Mutating a minibinder against a bacterial YgiT-type zinc finger protein

The starting design was an 82-residue minibinder with two helices and a set of β-strands, and its target was a bacterial YgiT-type zinc finger domain-containing protein. The binder could not be placed on the target with any certainty, so none of its residues had a known partner. All structures and outcomes here were computed from a structural model and, though plausible, remain untested by experiment.

Target sequence: MKKICNFCGNKNFRERYVQYIYKHDDQFLVVNNVPCEECEYCGEQYFKADVLKKIEKDFGDIYLSGKRAKKEIKVPVEEFVEI

Starting binder sequence: QTILDEIEDEIRRQRPELRDIHIEYVAQSAQALQYYGVTRPVTIYVEDENGNKYRVTMLVRIERRGSGYRVYIYIYDIRRIN

In silico complex, binder last:
Amino acid sequence: MKKICNFCGNKNFRERYVQYIYKHDDQFLVVNNVPCEECEYCGEQYFKADVLKKIEKDFGDIYLSGKRAKKEIKVPVEEFVEI
Amino acid sequence: QTILDEIEDEIRRQRPELRDIHIEYVAQSAQALQYYGVTRPVTIYVEDENGNKYRVTMLVRIERRGSGYRVYIYIYDIRRIN
Repeated sequence: MKKICNFCGNKNFRERYVQYIYKHDDQFLVVNNVPCEECEYCGEQYFKADVLKKIEKDFGDIYLSGKRAKKEIKVPVEEFVEI
Repeated sequence: QTILDEIEDEIRRQRPELRDIHIEYVAQSAQALQYYGVTRPVTIYVEDENGNKYRVTMLVRIERRGSGYRVYIYIYDIRRIN
């Protein structure tokens, strides 16, 4: 794909593997090592549509269809007015 | 089925000249699509069956409807990039 960074106009991108946190209806899915292309100048990240569709499908498989996630983590939750 | 599929459908509906496009890349700002009922700017890159590539900049709002989603978009820029 030929693209230009939306923020800075640079045309040079590097491949990165990042953690992607998908949130919907107050539910979360953490996906590690997600491939993206990152602008070499400003760092804006771009994700292929098929990558994001896989994440969305996996979210639904877990929360709507009973699939078990490979791993679960505990996340602290705070109320701002109490901190 | 996916939110991106529904965005494609809506783009195709609003812009008949783009009815054969598919989304290739989504800018990182698309994480905002994870919020129900919130309007957010989204930049995507699409390609049609002839190899034409476009950058589409739009406002998107997602509403949950049963087991699917209803997508509302306002396209404010379409730019051919090849």

Each candidate was made from the running best and compared with it. Mutations always refer to the binder.

1. p.Glu24Thr removed a charge from the first strand, and p.Gln28Asn shortened an amide side chain in the second helix. The candidate ranked about level with the starting design, which remained the running best. Its position on the target was still uncertain.

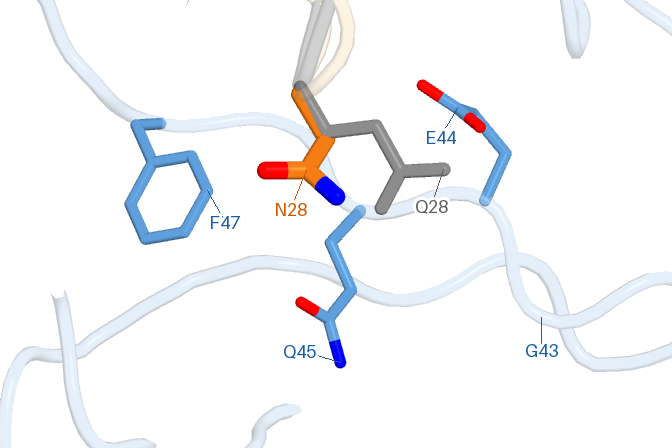
The site of p.Gln28Asn near target Glu44, Gln45 and Phe47, with the old side chain gray, the new one orange and target residues blue. The close-ups each come from a single predicted structure, whose polar contacts are dashed; the text goes by what most predictions agree on, which may be fewer bonds.

2. p.Ile23Gln made a hydrophobic position in the first strand polar, while p.Tyr25Phe took the hydroxyl off a nearby ring. The pair was predicted to bind worse and was dropped. No reliable pose emerged to explain why.

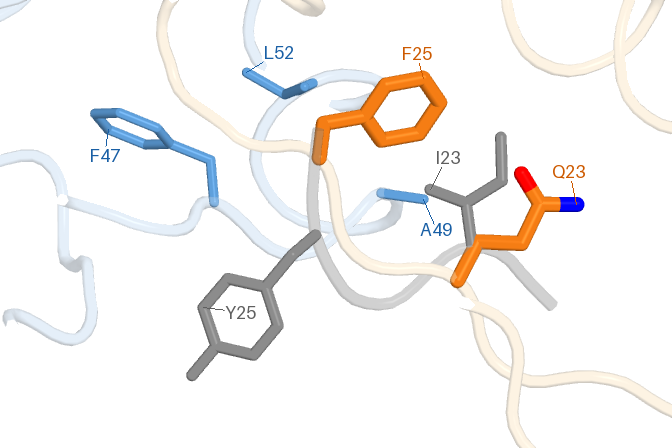
p.Ile23Gln and p.Tyr25Phe near target Phe47, Ala49 and Leu52, with the old binder superposed on the new pose.

3. p.Tyr45Arg replaced a ring with a positive charge in the second strand, and p.Arg64Phe did the opposite in the third. This candidate ranked lower and was set aside, with neither new side chain assigned a partner.

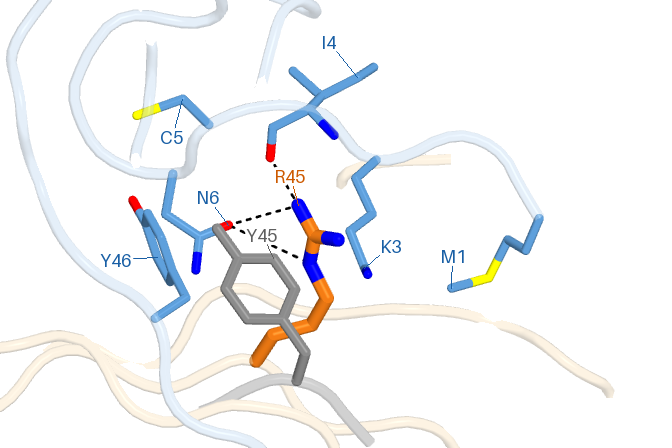
p.Tyr45Arg beside target Met1, Lys3, Asn6 and Tyr46.

4. p.Ile3His and p.Leu4Asp exchanged adjacent hydrophobic residues in the first helix for polar ones. They were expected to reduce affinity and were not kept. Losing hydrophobic surface may have been costly, but the docking was too uncertain to tell.

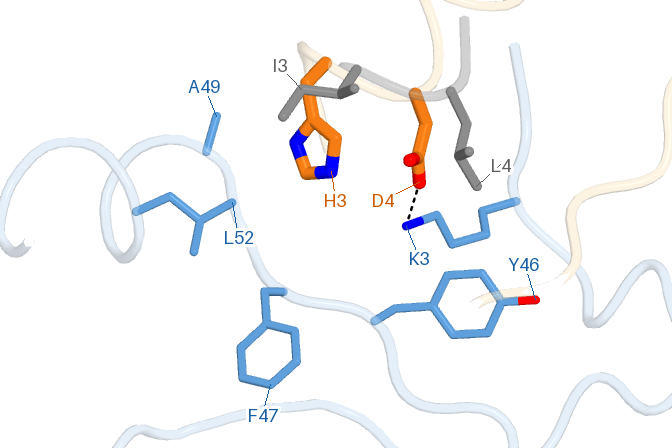
p.Ile3His and p.Leu4Asp near target Tyr46, Phe47, Ala49 and Leu52, with the old binder overlaid on the new pose.

5. p.Asp5Phe put a ring in place of an acid in the first helix, together with p.Tyr25Phe in the first strand. Predicted binding was worse, and the starting design stayed. The added hydrophobic surface had not settled the binder anywhere.

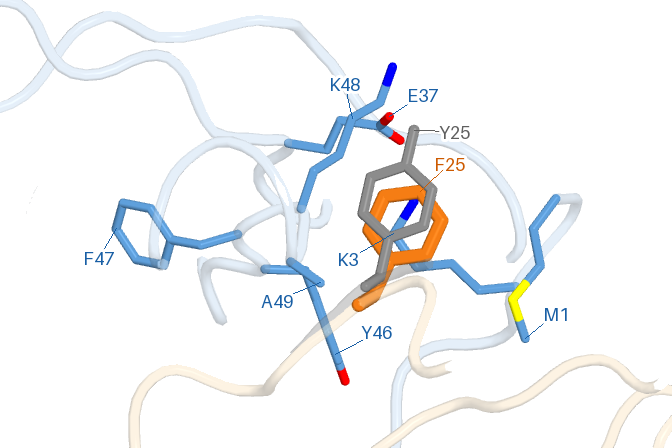
p.Tyr25Phe with target Tyr46, Phe47, Lys48 and Ala49 among its neighbours.

6. p.Leu4Ala and p.Tyr25Leu reduced the size of side chains in the first helix and first strand. The result ranked lower and was discarded. With the interface still undefined, the loss could not be traced to either mutation.

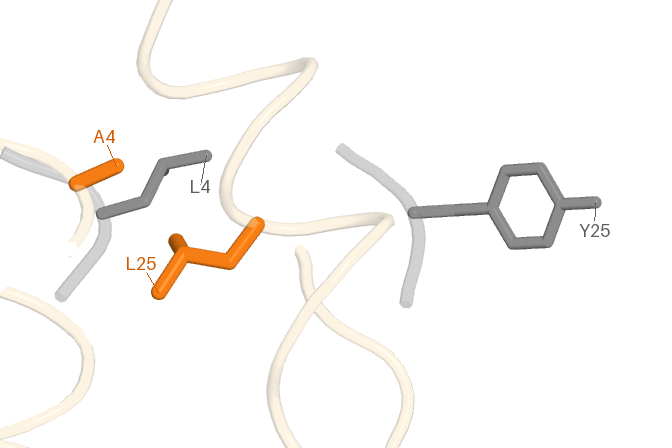
p.Leu4Ala and p.Tyr25Leu, with the old binder superposed on the new pose and no target residue close enough to draw.

7. p.Gln31Met in the second helix and p.Tyr45Leu in the second strand each swapped a hydrogen-bonding side chain for a nonpolar one. The ranking was essentially unchanged, so the running best stood. The binder still lacked a dependable docking site.

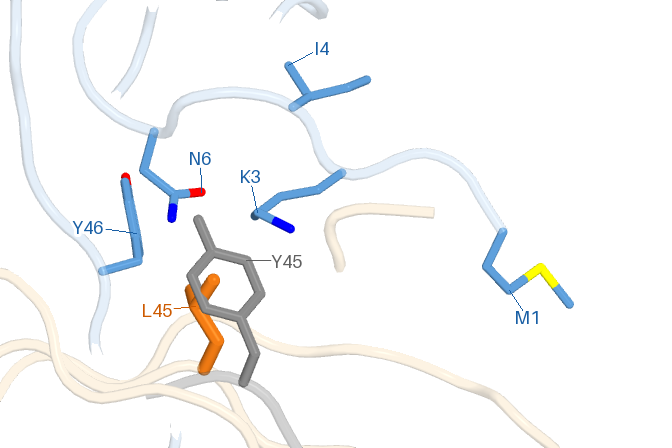
p.Tyr45Leu near target Met1, Lys3, Asn6 and Tyr46.

8. p.Ile3Asp in the first helix and p.Arg64Glu in the third strand made the binder more negative. Little change in affinity was expected, and neither was retained. The shift in charge did nothing to define a pose.

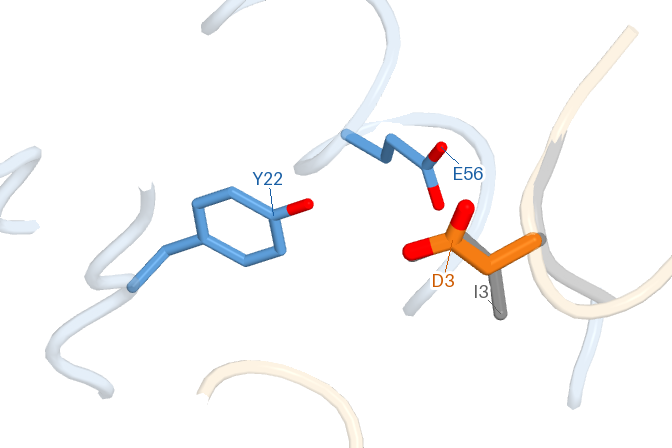
p.Ile3Asp shown with target Tyr22 and Glu56.

9. p.Leu4Phe and p.Ala27Phe added a ring to each helix, p.Gln28Arg added a positive charge, and p.Tyr45Ile put a branched side chain in the second strand. The combination ranked below the running best and was dropped. It had no trustworthy placement, and the effects of the four mutations could not be separated.

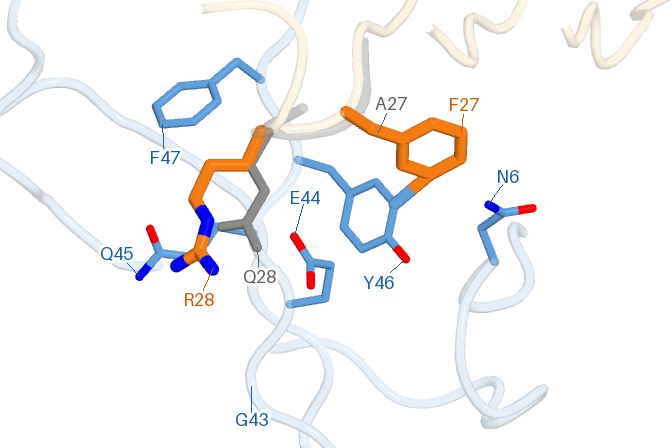
p.Ala27Phe and p.Gln28Arg near target Glu44, Gln45, Tyr46 and Phe47.

10. p.Glu8Asn in the first helix and p.Tyr45Asn in the second strand replaced an acid and a ring with small amides. The candidate was predicted to bind worse, leaving the starting design in place. Again there were no firm contacts to interpret.

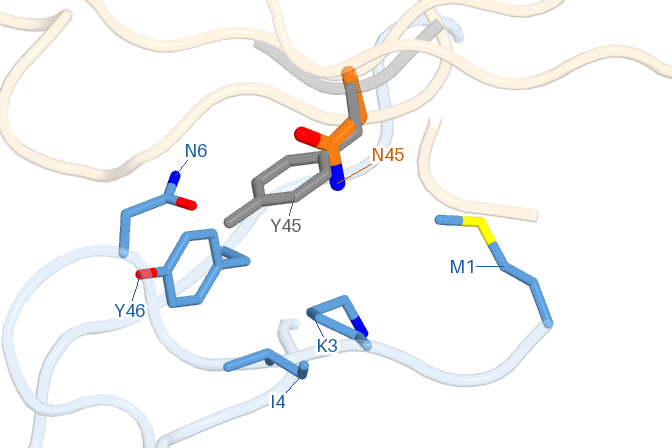
p.Tyr45Asn beside target Met1, Lys3, Asn6 and Tyr46.

11. p.Leu4Gly removed a side chain from the first helix, p.Val26Pro constrained the end of the first strand, and p.Gln34Met and p.Thr43Leu made the second helix and second strand more hydrophobic. This candidate ranked higher and became the running best, now with a defined pose. Binder Met34 lay against target Tyr20, Tyr22 and Lys23, and binder Pro26 rested on target Tyr46. Binder Gly4 only grazed target Lys53 and Glu56, and binder Leu43 had no consistent partner. Nonpolar contact with the target tyrosines plausibly helped seat the binder, although this candidate alone could not apportion the credit.

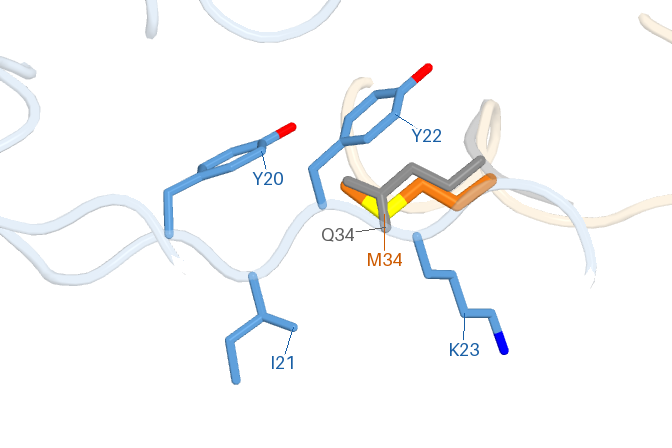
p.Gln34Met beside target Tyr20, Ile21, Tyr22 and Lys23.

12. p.Ala27Tyr enlarged a residue at the start of the second helix, where the alanine had touched target Gln45 and Phe47 and shared a main-chain hydrogen bond with that Gln45. The mutation was expected to enhance affinity and was carried forward. The tyrosine kept the hydrogen bond and lay against target Tyr20 and Phe47, probably covering aromatic surface that a methyl group could not reach. Elsewhere, hydrogen bonds involving the backbone formed between binder Gly4 and target Glu56 and between binder Met34 and target His24. Binder Tyr45 lost contact with target Asn6, as did binder Tyr69 with target His24. A ring here had also been part of the lower-ranked candidate 9, but in an undocked binder with other mutations.

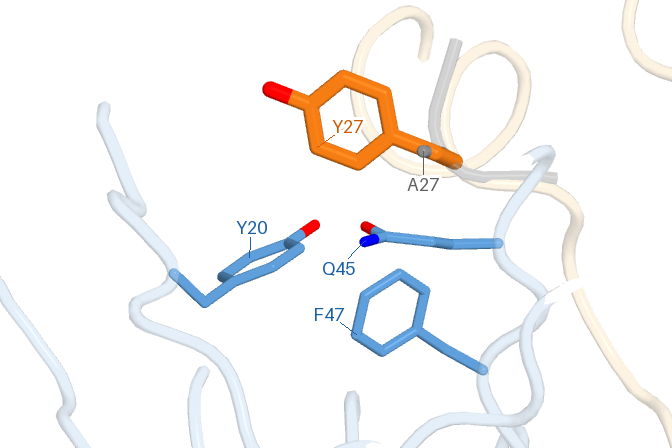
p.Ala27Tyr among target Tyr20, Gln45 and Phe47.

13. p.Ile23Ala and p.Glu24Tyr altered neighbours in the first strand. The isoleucine had touched target Ala49 and paired with it backbone to backbone. The glutamate had lain against target Lys48 and formed a salt bridge with target Lys3, but sat close to the like-charged target Glu37. Together the mutations were predicted to bind better, and both were kept. Binder Ala23 preserved the backbone bond without the side-chain contact, and binder Tyr24 rested on target Lys48. Binder Thr2 and Asp5 reached target Lys53, and binder Tyr45 regained target Asn6, while binder Gly4 lost its bond to target Glu56. A ring along the lysine's aliphatic stem and relief of charge repulsion might have helped, but neither mutation was tested alone.

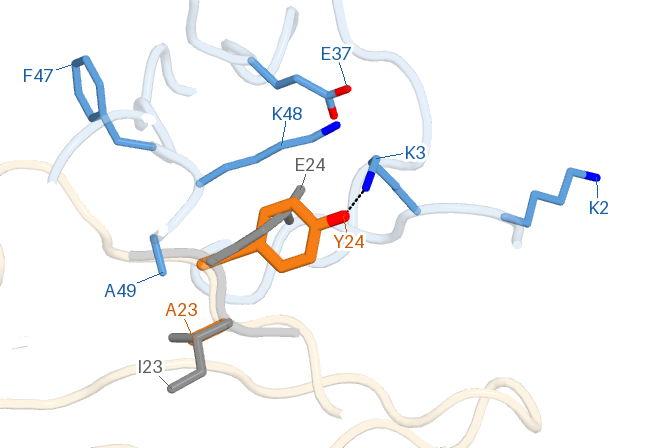
p.Ile23Ala and p.Glu24Tyr with target Lys3, Glu37, Lys48 and Ala49.

14. p.Leu33Gln changed a second-helix leucine that had only brushed target His24, and p.Tyr69His shortened a fourth-strand tyrosine that had hydrogen-bonded to target Glu56. The candidate ranked far lower and was rejected. The binder could no longer be placed reliably. Such modest contacts hardly explained so large a fall; perhaps one or both residues supported the binder's own fold.

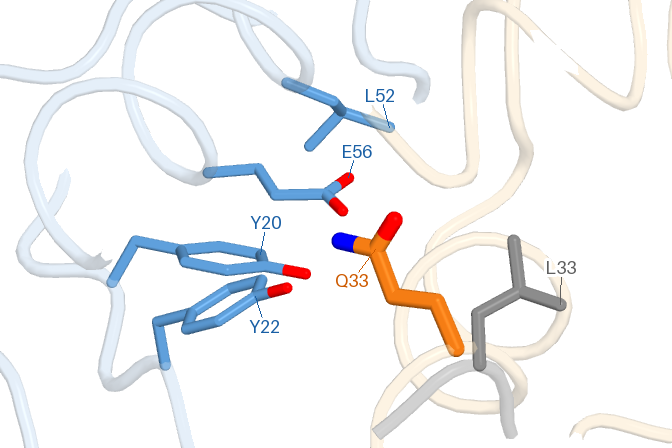
p.Leu33Gln near target Tyr20, Tyr22, Leu52 and Glu56.

15. p.Gly4Ile restored a side chain to the first helix, where glycine had made glancing contact with target Lys53 and Glu56. It came with p.Val38Glu, at a loop position with no regular target partner. Predicted binding was better, and this became the running best. Binder Ile4 settled against Ala49, Leu52 and Lys53 of the target helix, while binder Glu38 stayed clear of the interface. Filling that largely nonpolar patch was the likelier cause, though it was not isolated, and the original leucine there had not sufficed to dock the starting design. The gain came despite binder Tyr69 losing its hydrogen bond to target Glu56.

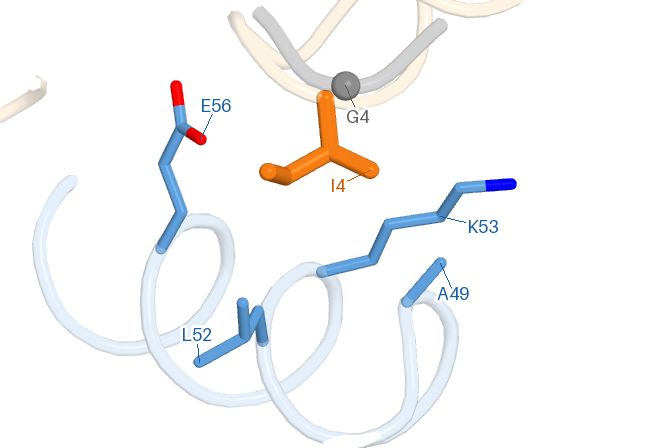
p.Gly4Ile facing target Ala49, Leu52, Lys53 and Glu56.

16. p.Asp5Glu lengthened a first-helix acid that had both touched target Lys53 and formed a salt bridge with it. p.Tyr24Asp replaced a ring that by then lay against target Met1, Lys3 and Lys48. The candidate ranked about the same, and neither mutation was adopted. Binder Glu5 kept the contact but lost the salt bridge. Binder Asp24 formed salt bridges with target Lys3 and Lys48, at the price of sitting near target Glu37. Gains and losses may have cancelled, which suggested that this mixed-charge patch could accommodate either a ring or an acid.

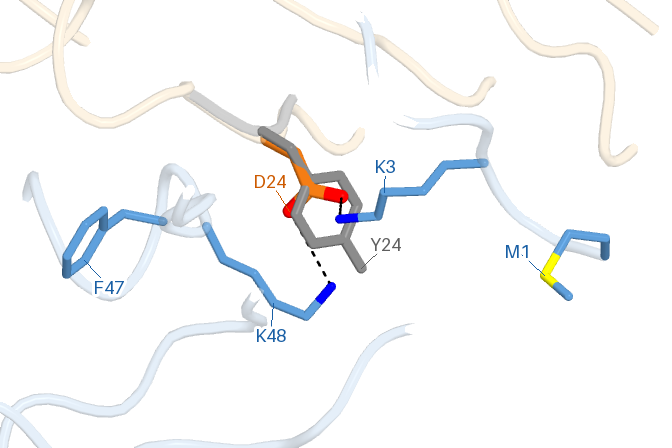
p.Tyr24Asp beside target Met1, Lys3, Phe47 and Lys48.

17. p.Met34Gln returned the original glutamine to the second helix, where methionine had been lying against target Tyr20, Tyr22 and Lys23. The reversion was expected to reduce affinity, so methionine stayed. The glutamine still touched target Tyr22 and Lys23, and it hydrogen-bonded to target Tyr20 and the backbone of target Lys23. Binder Ala30 also gained contact with target Tyr20, binder Gln31 hydrogen-bonded to it, and binder Tyr69 recovered its bond to target Glu56. The extra hydrogen bonds did not compensate, probably because burying an amide on this aromatic surface costs more in lost hydration than burying methionine. This single change supported a role for binder Met34 in candidate 11.

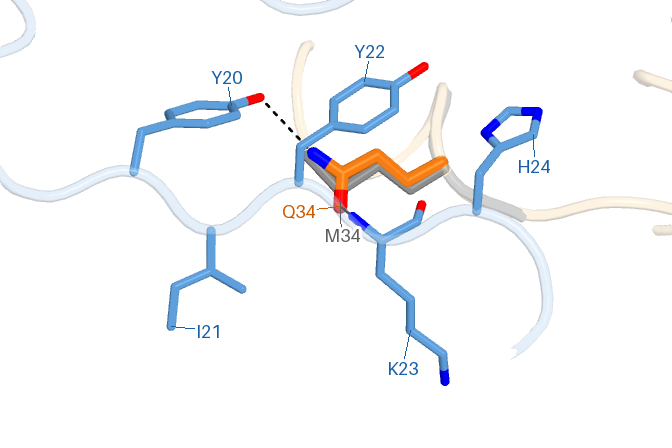
p.Met34Gln beside target Tyr20, Tyr22, Lys23 and His24.

18. p.Tyr25Phe removed the hydroxyl from a first-strand ring that had touched target Ala49 and Leu52 while its main chain paired with target Phe47. p.Lys53Ile replaced a third-strand lysine that had hydrogen-bonded to the backbone of target Lys2. The pair ranked higher and was kept. Binder Phe25 retained the tyrosine's contacts, and binder Ile53 lay against target Lys2. Binder Tyr27 gained a backbone hydrogen bond with target Glu44, and binder Tyr69 again bonded to target Glu56. Phenylalanine may suit this nonpolar patch once the binder is docked, but it had also appeared in the undocked, lower-ranked candidates 2 and 5, and its effect was never isolated.

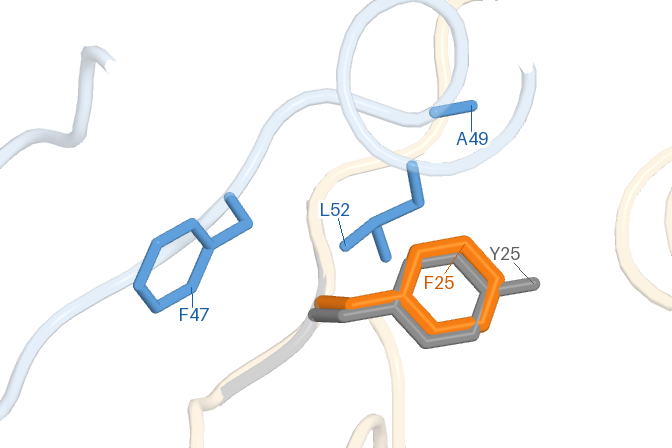
p.Tyr25Phe against target Phe47, Ala49 and Leu52.

Candidate 18 was the overall best, ranking far above the starting design and having a confidently predicted interface. It carried p.Leu4Ile, p.Ile23Ala, p.Glu24Tyr, p.Tyr25Phe, p.Val26Pro, p.Ala27Tyr, p.Gln34Met, p.Val38Glu, p.Thr43Leu and p.Lys53Ile.

Final binder sequence: QTIIDEIEDEIRRQRPELRDIHAYFPYQSAQALMYYGETRPVLIYVEDENGNIYRVTMLVRIERRGSGYRVYIYIYDIRRIN

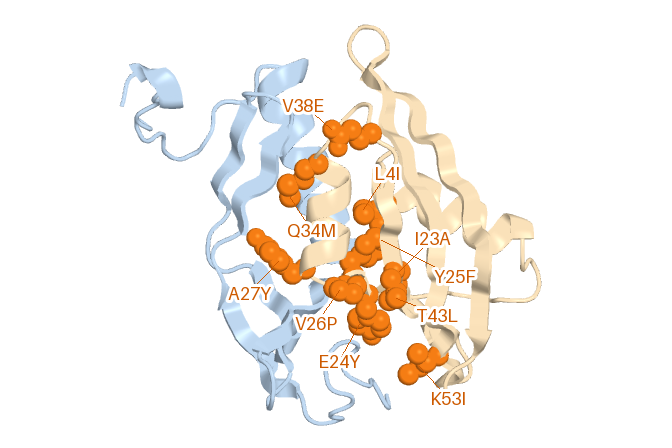
The whole final complex, with the target pale blue, the binder pale orange and side chains that differ from the start as orange spheres.

The predictions favored a binder that paired its backbone with the target's and covered the nonpolar surface alongside. Binder residues 23, 25 and 27 made main-chain hydrogen bonds to target Ala49, Phe47 and Gln45, respectively, with a small side chain sufficing at 23. The best-supported side chains, each tested alone, were binder Tyr27 against target Tyr20 and Phe47, and binder Met34 against target Tyr20, Tyr22 and Lys23. Favored in combination were binder Ile4 and Phe25 over target Ala49 and Leu52, binder Pro26 on target Tyr46, binder Tyr24 along target Lys48, and binder Ile53 against target Lys2. Around this core, binder Asp5 and Glu8 formed salt bridges with target Lys53, and binder Arg64 with target Asp25, although their individual worth was not established.

The predictions argued against shrinking binder position 27 to alanine, putting an amide at 34, or replacing binder Leu33 and Tyr69 together with glutamine and histidine. Where the comparison was cleanest, this target preferred a fitted nonpolar side chain to additional hydrogen bonds.